Interviewer: What chemical problem does this site pose?

Designer: The target, a Fibrobacter succinogenes major paralogous domain-containing protein from Chlorobaculum, mixes greasy loop residues with charged and polar ones. A binder must cover the former while satisfying the latter. Every structure and binding outcome here is computed, with no confirming measurement.

Interviewer: The target sequence is: MKRYKPTYRLRLLLAVVLLLASGCAKPDQSVRSIAIGKQIWMAENLAIDRYSNGDPICHARSVEEWNDAISRHEGAWCDYGNQPANGRLYNWFAVADPRGLAPEGWHVPTDAEWRELEAVTGGRGFETAFTGSRNCLGIFFGKGSSAFFWTATPSGEFDAWNREISEGSGKLQRVRVAKGLGLSVRCVKNREK

The starting 63-residue helical minibinder is: MLTMKEIFARFGFPPEELKEMKKKSESLEEMAEFFKEMLEKEKFPYVRKLLKKIIEDIEEEIE

Here is the predicted structure of the unmutated complex.
Amino acid sequence: MKRYKPTYRLRLLLAVVLLLASGCAKPDQSVRSIAIGKQIWMAENLAIDRYSNGDPICHARSVEEWNDAISRHEGAWCDYGNQPANGRLYNWFAVADPRGLAPEGWHVPTDAEWRELEAVTGGRGFETAFTGSRNCLGIFFGKGSSAFFWTATPSGEFDAWNREISEGSGKLQRVRVAKGLGLSVRCVKNREK
Amino acid sequence: MLTMKEIFARFGFPPEELKEMKKKSESLEEMAEFFKEMLEKEKFPYVRKLLKKIIEDIEEEIE
Repeated sequence: MKRYKPTYRLRLLLAVVLLLASGCAKPDQSVRSIAIGKQIWMAENLAIDRYSNGDPICHARSVEEWNDAISRHEGAWCDYGNQPANGRLYNWFAVADPRGLAPEGWHVPTDAEWRELEAVTGGRGFETAFTGSRNCLGIFFGKGSSAFFWTATPSGEFDAWNREISEGSGKLQRVRVAKGLGLSVRCVKNREK
Repeated sequence: MLTMKEIFARFGFPPEELKEMKKKSESLEEMAEFFKEMLEKEKFPYVRKLLKKIIEDIEEEIE
């Protein structure tokens, strides 16, 4: 006959340890953030591969896959230079996908929200790695020298607003670019109330 | 009114290609011809649509 042990305290302790270990051992899934005026911005670029509903975002591994996704007006991501760990770039169709690109509690900033940041900072001092971009021909450039960020704001059928910053200038530039480009995404926190 | 800088920025051309395009495109007419040559070679439907729109915008500015 097997002896029953009261394992409630061990199960409770194990559950508490797992919760604490999850909170302490894993990278914080609430992204690192910085306050800029009344806004709270992610301190790092978006690096997800699924929409908020759990559907995978198309991962393009070649120029052909990238251009095919864009031709279907389908959201896609790629690694810069098609190399893991170089940072992830998204087309604007991912930004606009109703399944939701940004993690819960966050959103891709509008053009107006970028303007609000610029009014506070003068468009300078935005902390970023220079993660480059992918152009409409699928060509990568600018890693190490420039960063490019989508806004959620379209500009006609083919374009959307973005923000560019170079290491040399240090100032955000507002530029309209084709929706098929691969750019970085930096999210801003949803407003409370 | 479109500027040459705005037209090139829409494509996200690297700086080296932008320099080469500026050397070859002294006018809106020459720039329209450059994009028409690209269109002749382009097979992907989205890029073709984008090139057609840019050519139309340039030609509208000429007139």

Every change is to the binder's running best, and the residues touched are the target's. Take M38->V + F44->E. M38, in helix 3, rests on L137, and loop residue F44 on E64 and N67. How does this variant stack up?

Designer: Behind the starting design, with no reliable pose predicted. Valine may fall short of L137, and glutamate may repel E64.

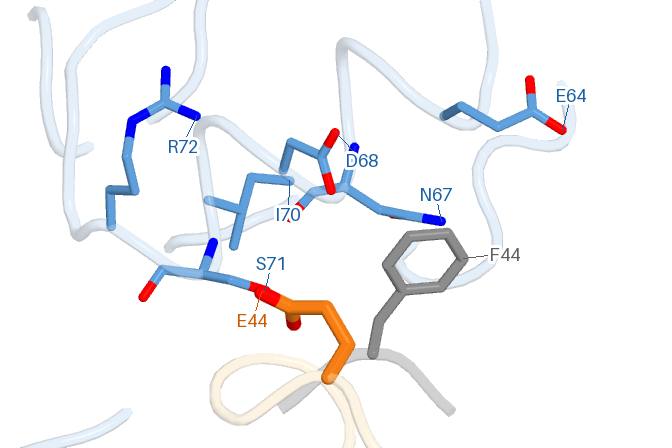
F44->E overlaid on the earlier pose near E64 and N67, with the old side chain gray, the new orange and target residues blue. Each close-up shows one of several predicted models, with close polar atoms joined by dashes; the text goes by what most predictions agree on, which may be fewer bonds.

Interviewer: Next is F11->P + F13->Y + Y46->R. F11, in helix 1, packs and backbone-bonds with C136, and loop residue F13 meets L137. Y46, in helix 4, contacts I70, S71, F93 and G180. What outcome is expected?

Designer: Probably much diminished binding, with no dependable pose. Proline cannot donate a backbone hydrogen bond, and arginine likely suits the tyrosine's partly greasy niche poorly.

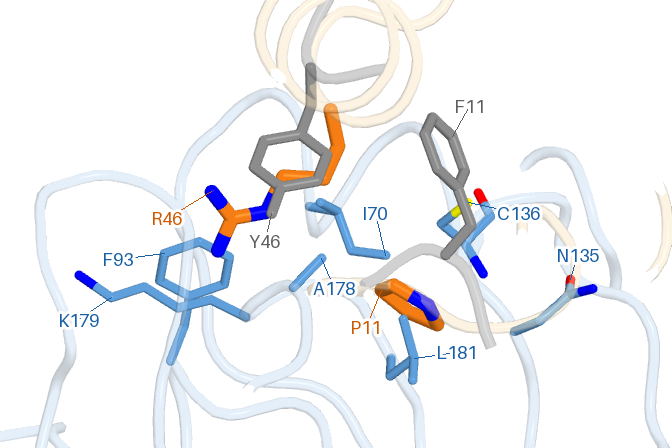
Y46->R and F11->P overlaid on the earlier pose near I70, F93 and C136.

Interviewer: Does F11->L + K53->G make a weaker binder? F11 meets C136, and K53, in helix 4, lies against F158.

Designer: Not weaker, just about equivalent in the prediction, so it isn't kept. L11 preserves both C136 interactions, suggesting the ring is dispensable. G53 leaves F158, while binder R10 gains V177.

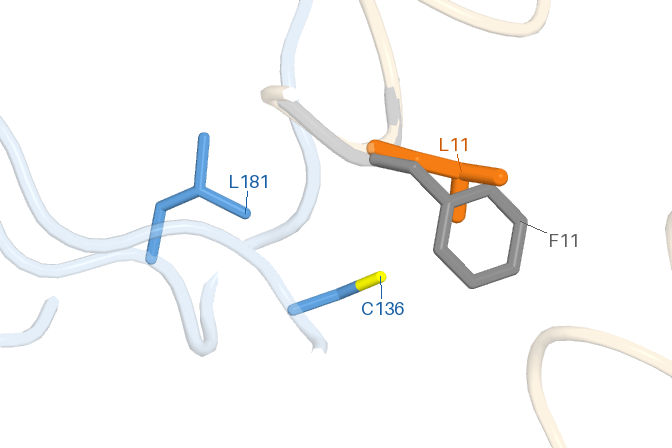
F11->L near the target's C136 and L181.

Interviewer: R10, in helix 1, salt-bridges D159 and backbone-bonds A178, close to positive R176. Loop residue P14 rests on F141, and P45, in helix 4, grazes S71. R10->I + P14->W + P45->Q would impair recognition. True?

Designer: True, as modelled, and the pose is uncertain. Isoleucine cannot form the salt bridge, though either proline replacement could also hurt.

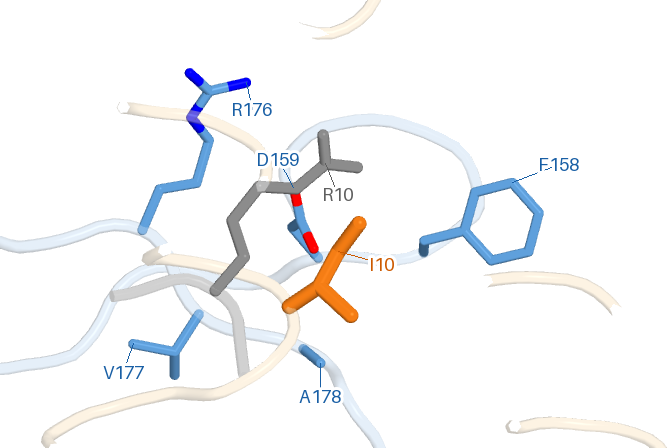
R10->I near D159, R176 and A178.

Interviewer: Would R10->M + M38->L + P45->Q loosen the hold? Those positions meet D159, L137 and, faintly, S71.

Designer: Yes, it is predicted to loosen, again without a trustworthy pose. Methionine offers length but no charge for D159. P45->Q also recurs, so the cause stays ambiguous.

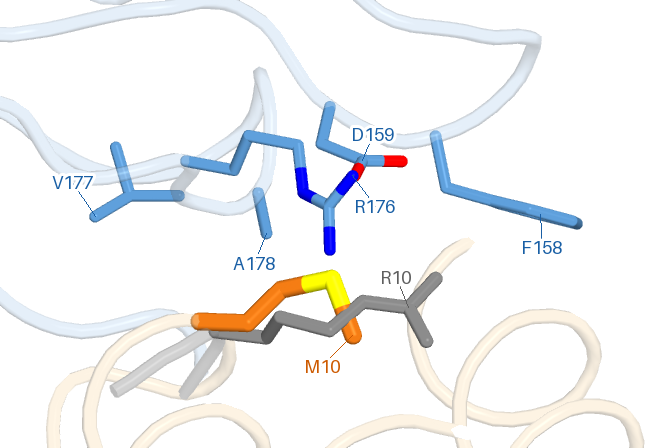
R10->M near D159, R176 and A178.

Interviewer: Is M4->R + F11->M an upgrade or a downgrade? M4, in helix 1, has no lasting target contact, and F11 sits on C136.

Designer: A predicted upgrade, and the new running best. M11 retains the C136 interactions and adds L137, perhaps because a flexible chain fits this greasy loop. R4 makes no lasting contact but could contribute indirectly.

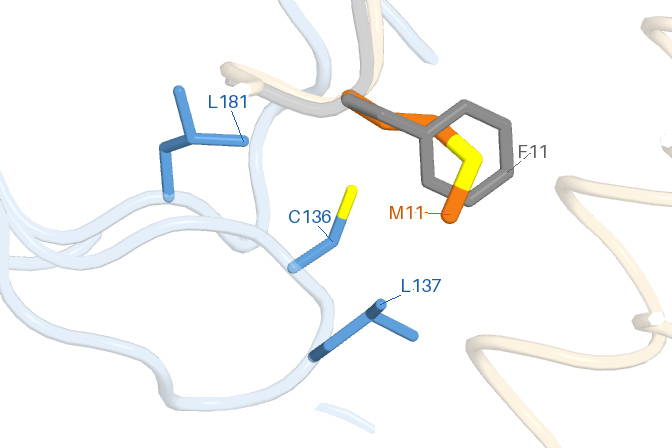
F11->M near C136, L137 and L181.

Interviewer: M21, in helix 2, and M31 and A32, in helix 3, all lack steady target contacts. How does M21->L + M31->I + A32->V compare with the running best?

Designer: Ahead on predicted binding, so all three carry forward. None engages the target, and binder M11 loses L137, so contacts don't explain it. The binder's own packing may improve.

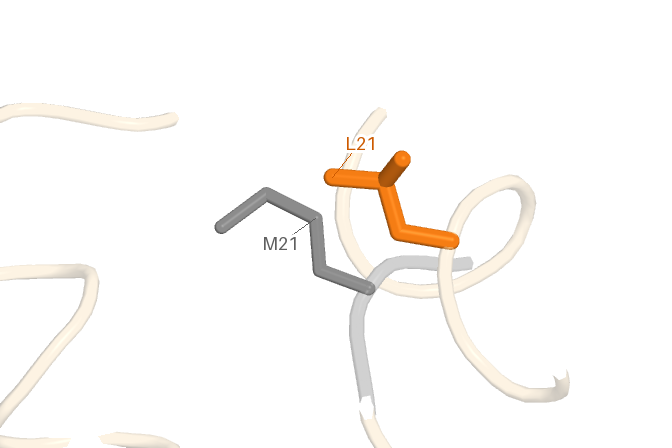
M21->L, with no target residue close enough to draw.

Interviewer: What is expected of E16->D + M38->K + L51->I? E16, in helix 2, brushes F141, M38 covers L137, and L51, in helix 4, has no steady partner.

Designer: Probably unchanged binding, so the running best stays. K38 still covers L137, presumably with its hydrocarbon stem. D16 and I51 make no lasting contact, and binder M11 trades side-chain packing on C136 for L137.

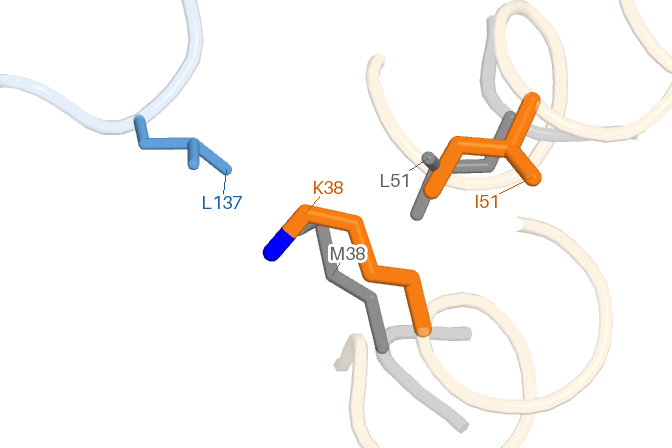
M38->K and L51->I, with the target's L137.

Interviewer: Does E17->M + M38->K weaken binding? E17, in helix 2, has no steady partner, and M38 rests on L137.

Designer: It is predicted to be about equivalent and isn't adopted. K38 holds L137, and M17 grazes I139. Binder F13 and P14 gain I139 while M11 loses C136, which may balance out.

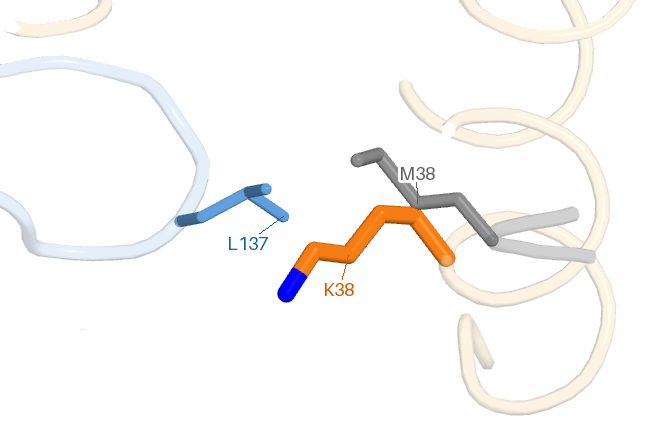
M38->K beside the target's L137.

Interviewer: M38 touches L137, while R48 and E56, in helix 4, lack steady partners. M38->K + R48->K + E56->K would impair recognition. True?

Designer: True, according to the prediction. K38 now only skims L137, and binder L50 loses C136. Since K38 is tolerated in other combinations, its companions may be shifting helix 4.

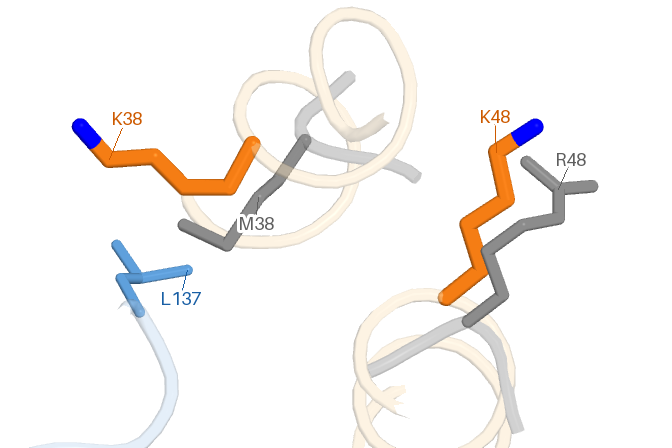
M38->K and R48->K, with the target's L137.

Interviewer: P14 lies on F141, and F44 on E64 and N67. Would P14->S + F44->H loosen the hold?

Designer: Yes, the modelled hold loosens. S14 keeps F141, and H44 packs on N67 and bonds to its backbone but loses E64. New polar links form elsewhere, yet apparently cannot replace nonpolar coverage.

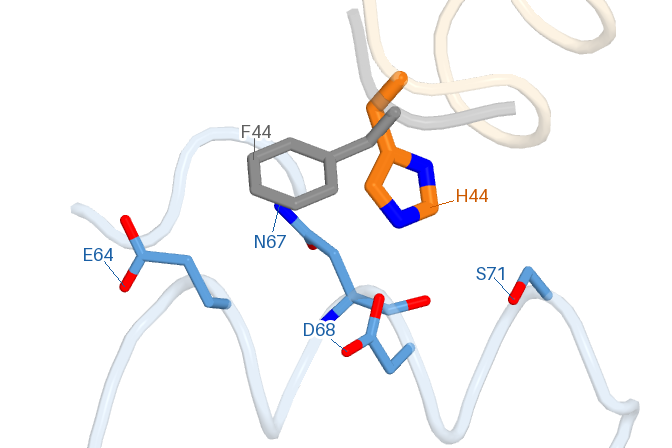
F44->H near E64 and N67.

Interviewer: R10 pairs with D159, and loop residue G12 lightly touches N135 and L181. Is R10->N + G12->R an upgrade or a downgrade?

Designer: A large predicted downgrade, with no credible pose. Asparagine gives up the charge, and arginine may crowd the space where glycine fits.

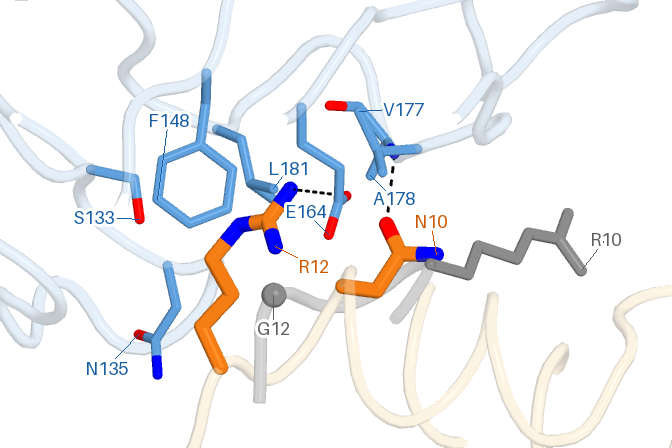
R10->N and G12->R near N135, A178 and L181.

Interviewer: A9, in helix 1, skims V175, V177 and L181. In helix 4, K49 meets F158, and L50 meets C136, F158 and A178. How does A9->V + K49->Q + L50->F stack up?

Designer: Far behind in the prediction. Q49 keeps F158 and F50 adds L181, but V9 now grazes F148 instead, and binder M11 loses C136. Extra bulk may displace helix 1.

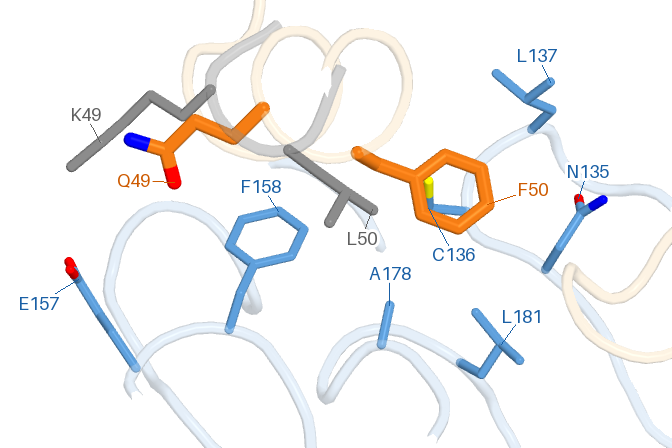
L50->F and K49->Q near C136, F158 and L181.

Interviewer: What is expected of A9->S + R10->K? A9 skims that same greasy patch, and R10 packs and pairs with D159.

Designer: Probably much diminished binding. K10 keeps the salt bridge and A178 bond but loses packing on D159, while S9 keeps the faint contacts. Arginine's shape may matter beyond charge, or serine may suit the patch poorly.

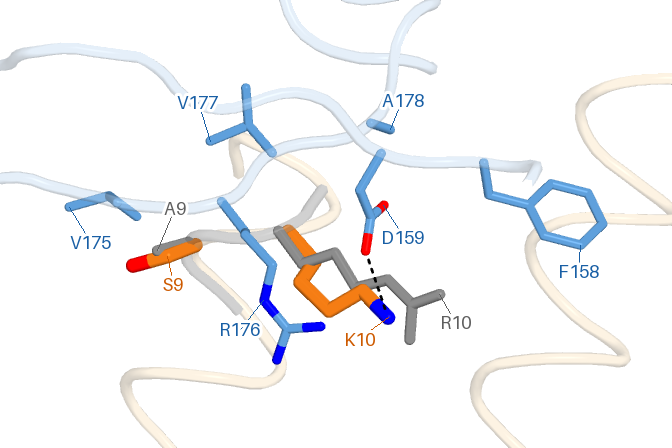
R10->K and A9->S near D159, V175 and V177.

Interviewer: E16 brushes F141, and K53 lies on F158. Does E16->I + K53->Q make a weaker binder?

Designer: Yes, a weaker one is predicted. I16 loses its touch, while Q53 keeps F158. The contacts explain little, especially as glycine at 53 is tolerated alongside F11->L.

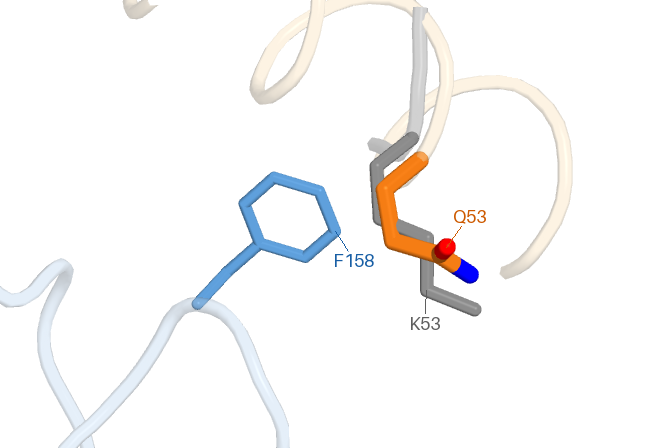
K53->Q beside the target's F158.

Interviewer: E17 and K22, in helix 2, and L51, in helix 4, lack steady target contacts. Would E17->M + K22->M + L51->I loosen the hold?

Designer: No, it is predicted to tighten greatly, giving a new running best. None of the three engages the target. Binder P14 gains I139 and Y46 gains F93 and C136, while M11 and L50 lose C136. The helices may settle differently. Only K22->M is absent from earlier steps, but nothing isolates its effect.

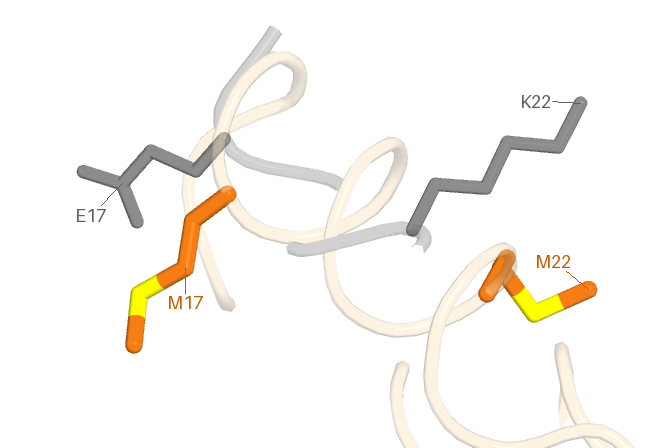
E17->M and K22->M, with no target residue close enough to draw.

Interviewer: Which design is best overall?

Designer: That one, with a confidently modelled interface and predicted binding far better than the start. It carries M4->R + F11->M + E17->M + M21->L + K22->M + M31->I + A32->V + L51->I.

Its sequence is: MLTRKEIFARMGFPPEMLKELMKKSESLEEIVEFFKEMLEKEKFPYVRKLIKKIIEDIEEEIE

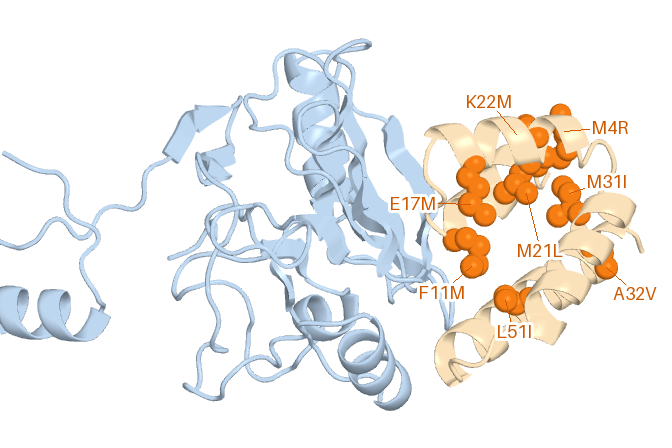
The final complex, with the target pale blue, the binder pale orange and changed side chains as orange spheres.

Interviewer: What does this target want from a binder?

Designer: The predictions favor arginine at binder position 10 for D159, and aromatics at 44 and 46, with F44 covering V63, E64 and N67, and Y46 packing among I70, F93, C136 and F158 while bonding to G180's backbone. They favor small residues at 9 and 12, prolines at 14 and 15 against F141, and hydrocarbon from M38 and V47 on L137 and from K49, L50 and K53 on F158.

They disfavor replacing R10 or Y46, polar residues at 44, proline at 11 and extra bulk at 9, 12 or 50, though each verdict comes from combined changes. The predicted gains come mostly with nonpolar changes outside direct contact, so the binder's own packing deserves attention too.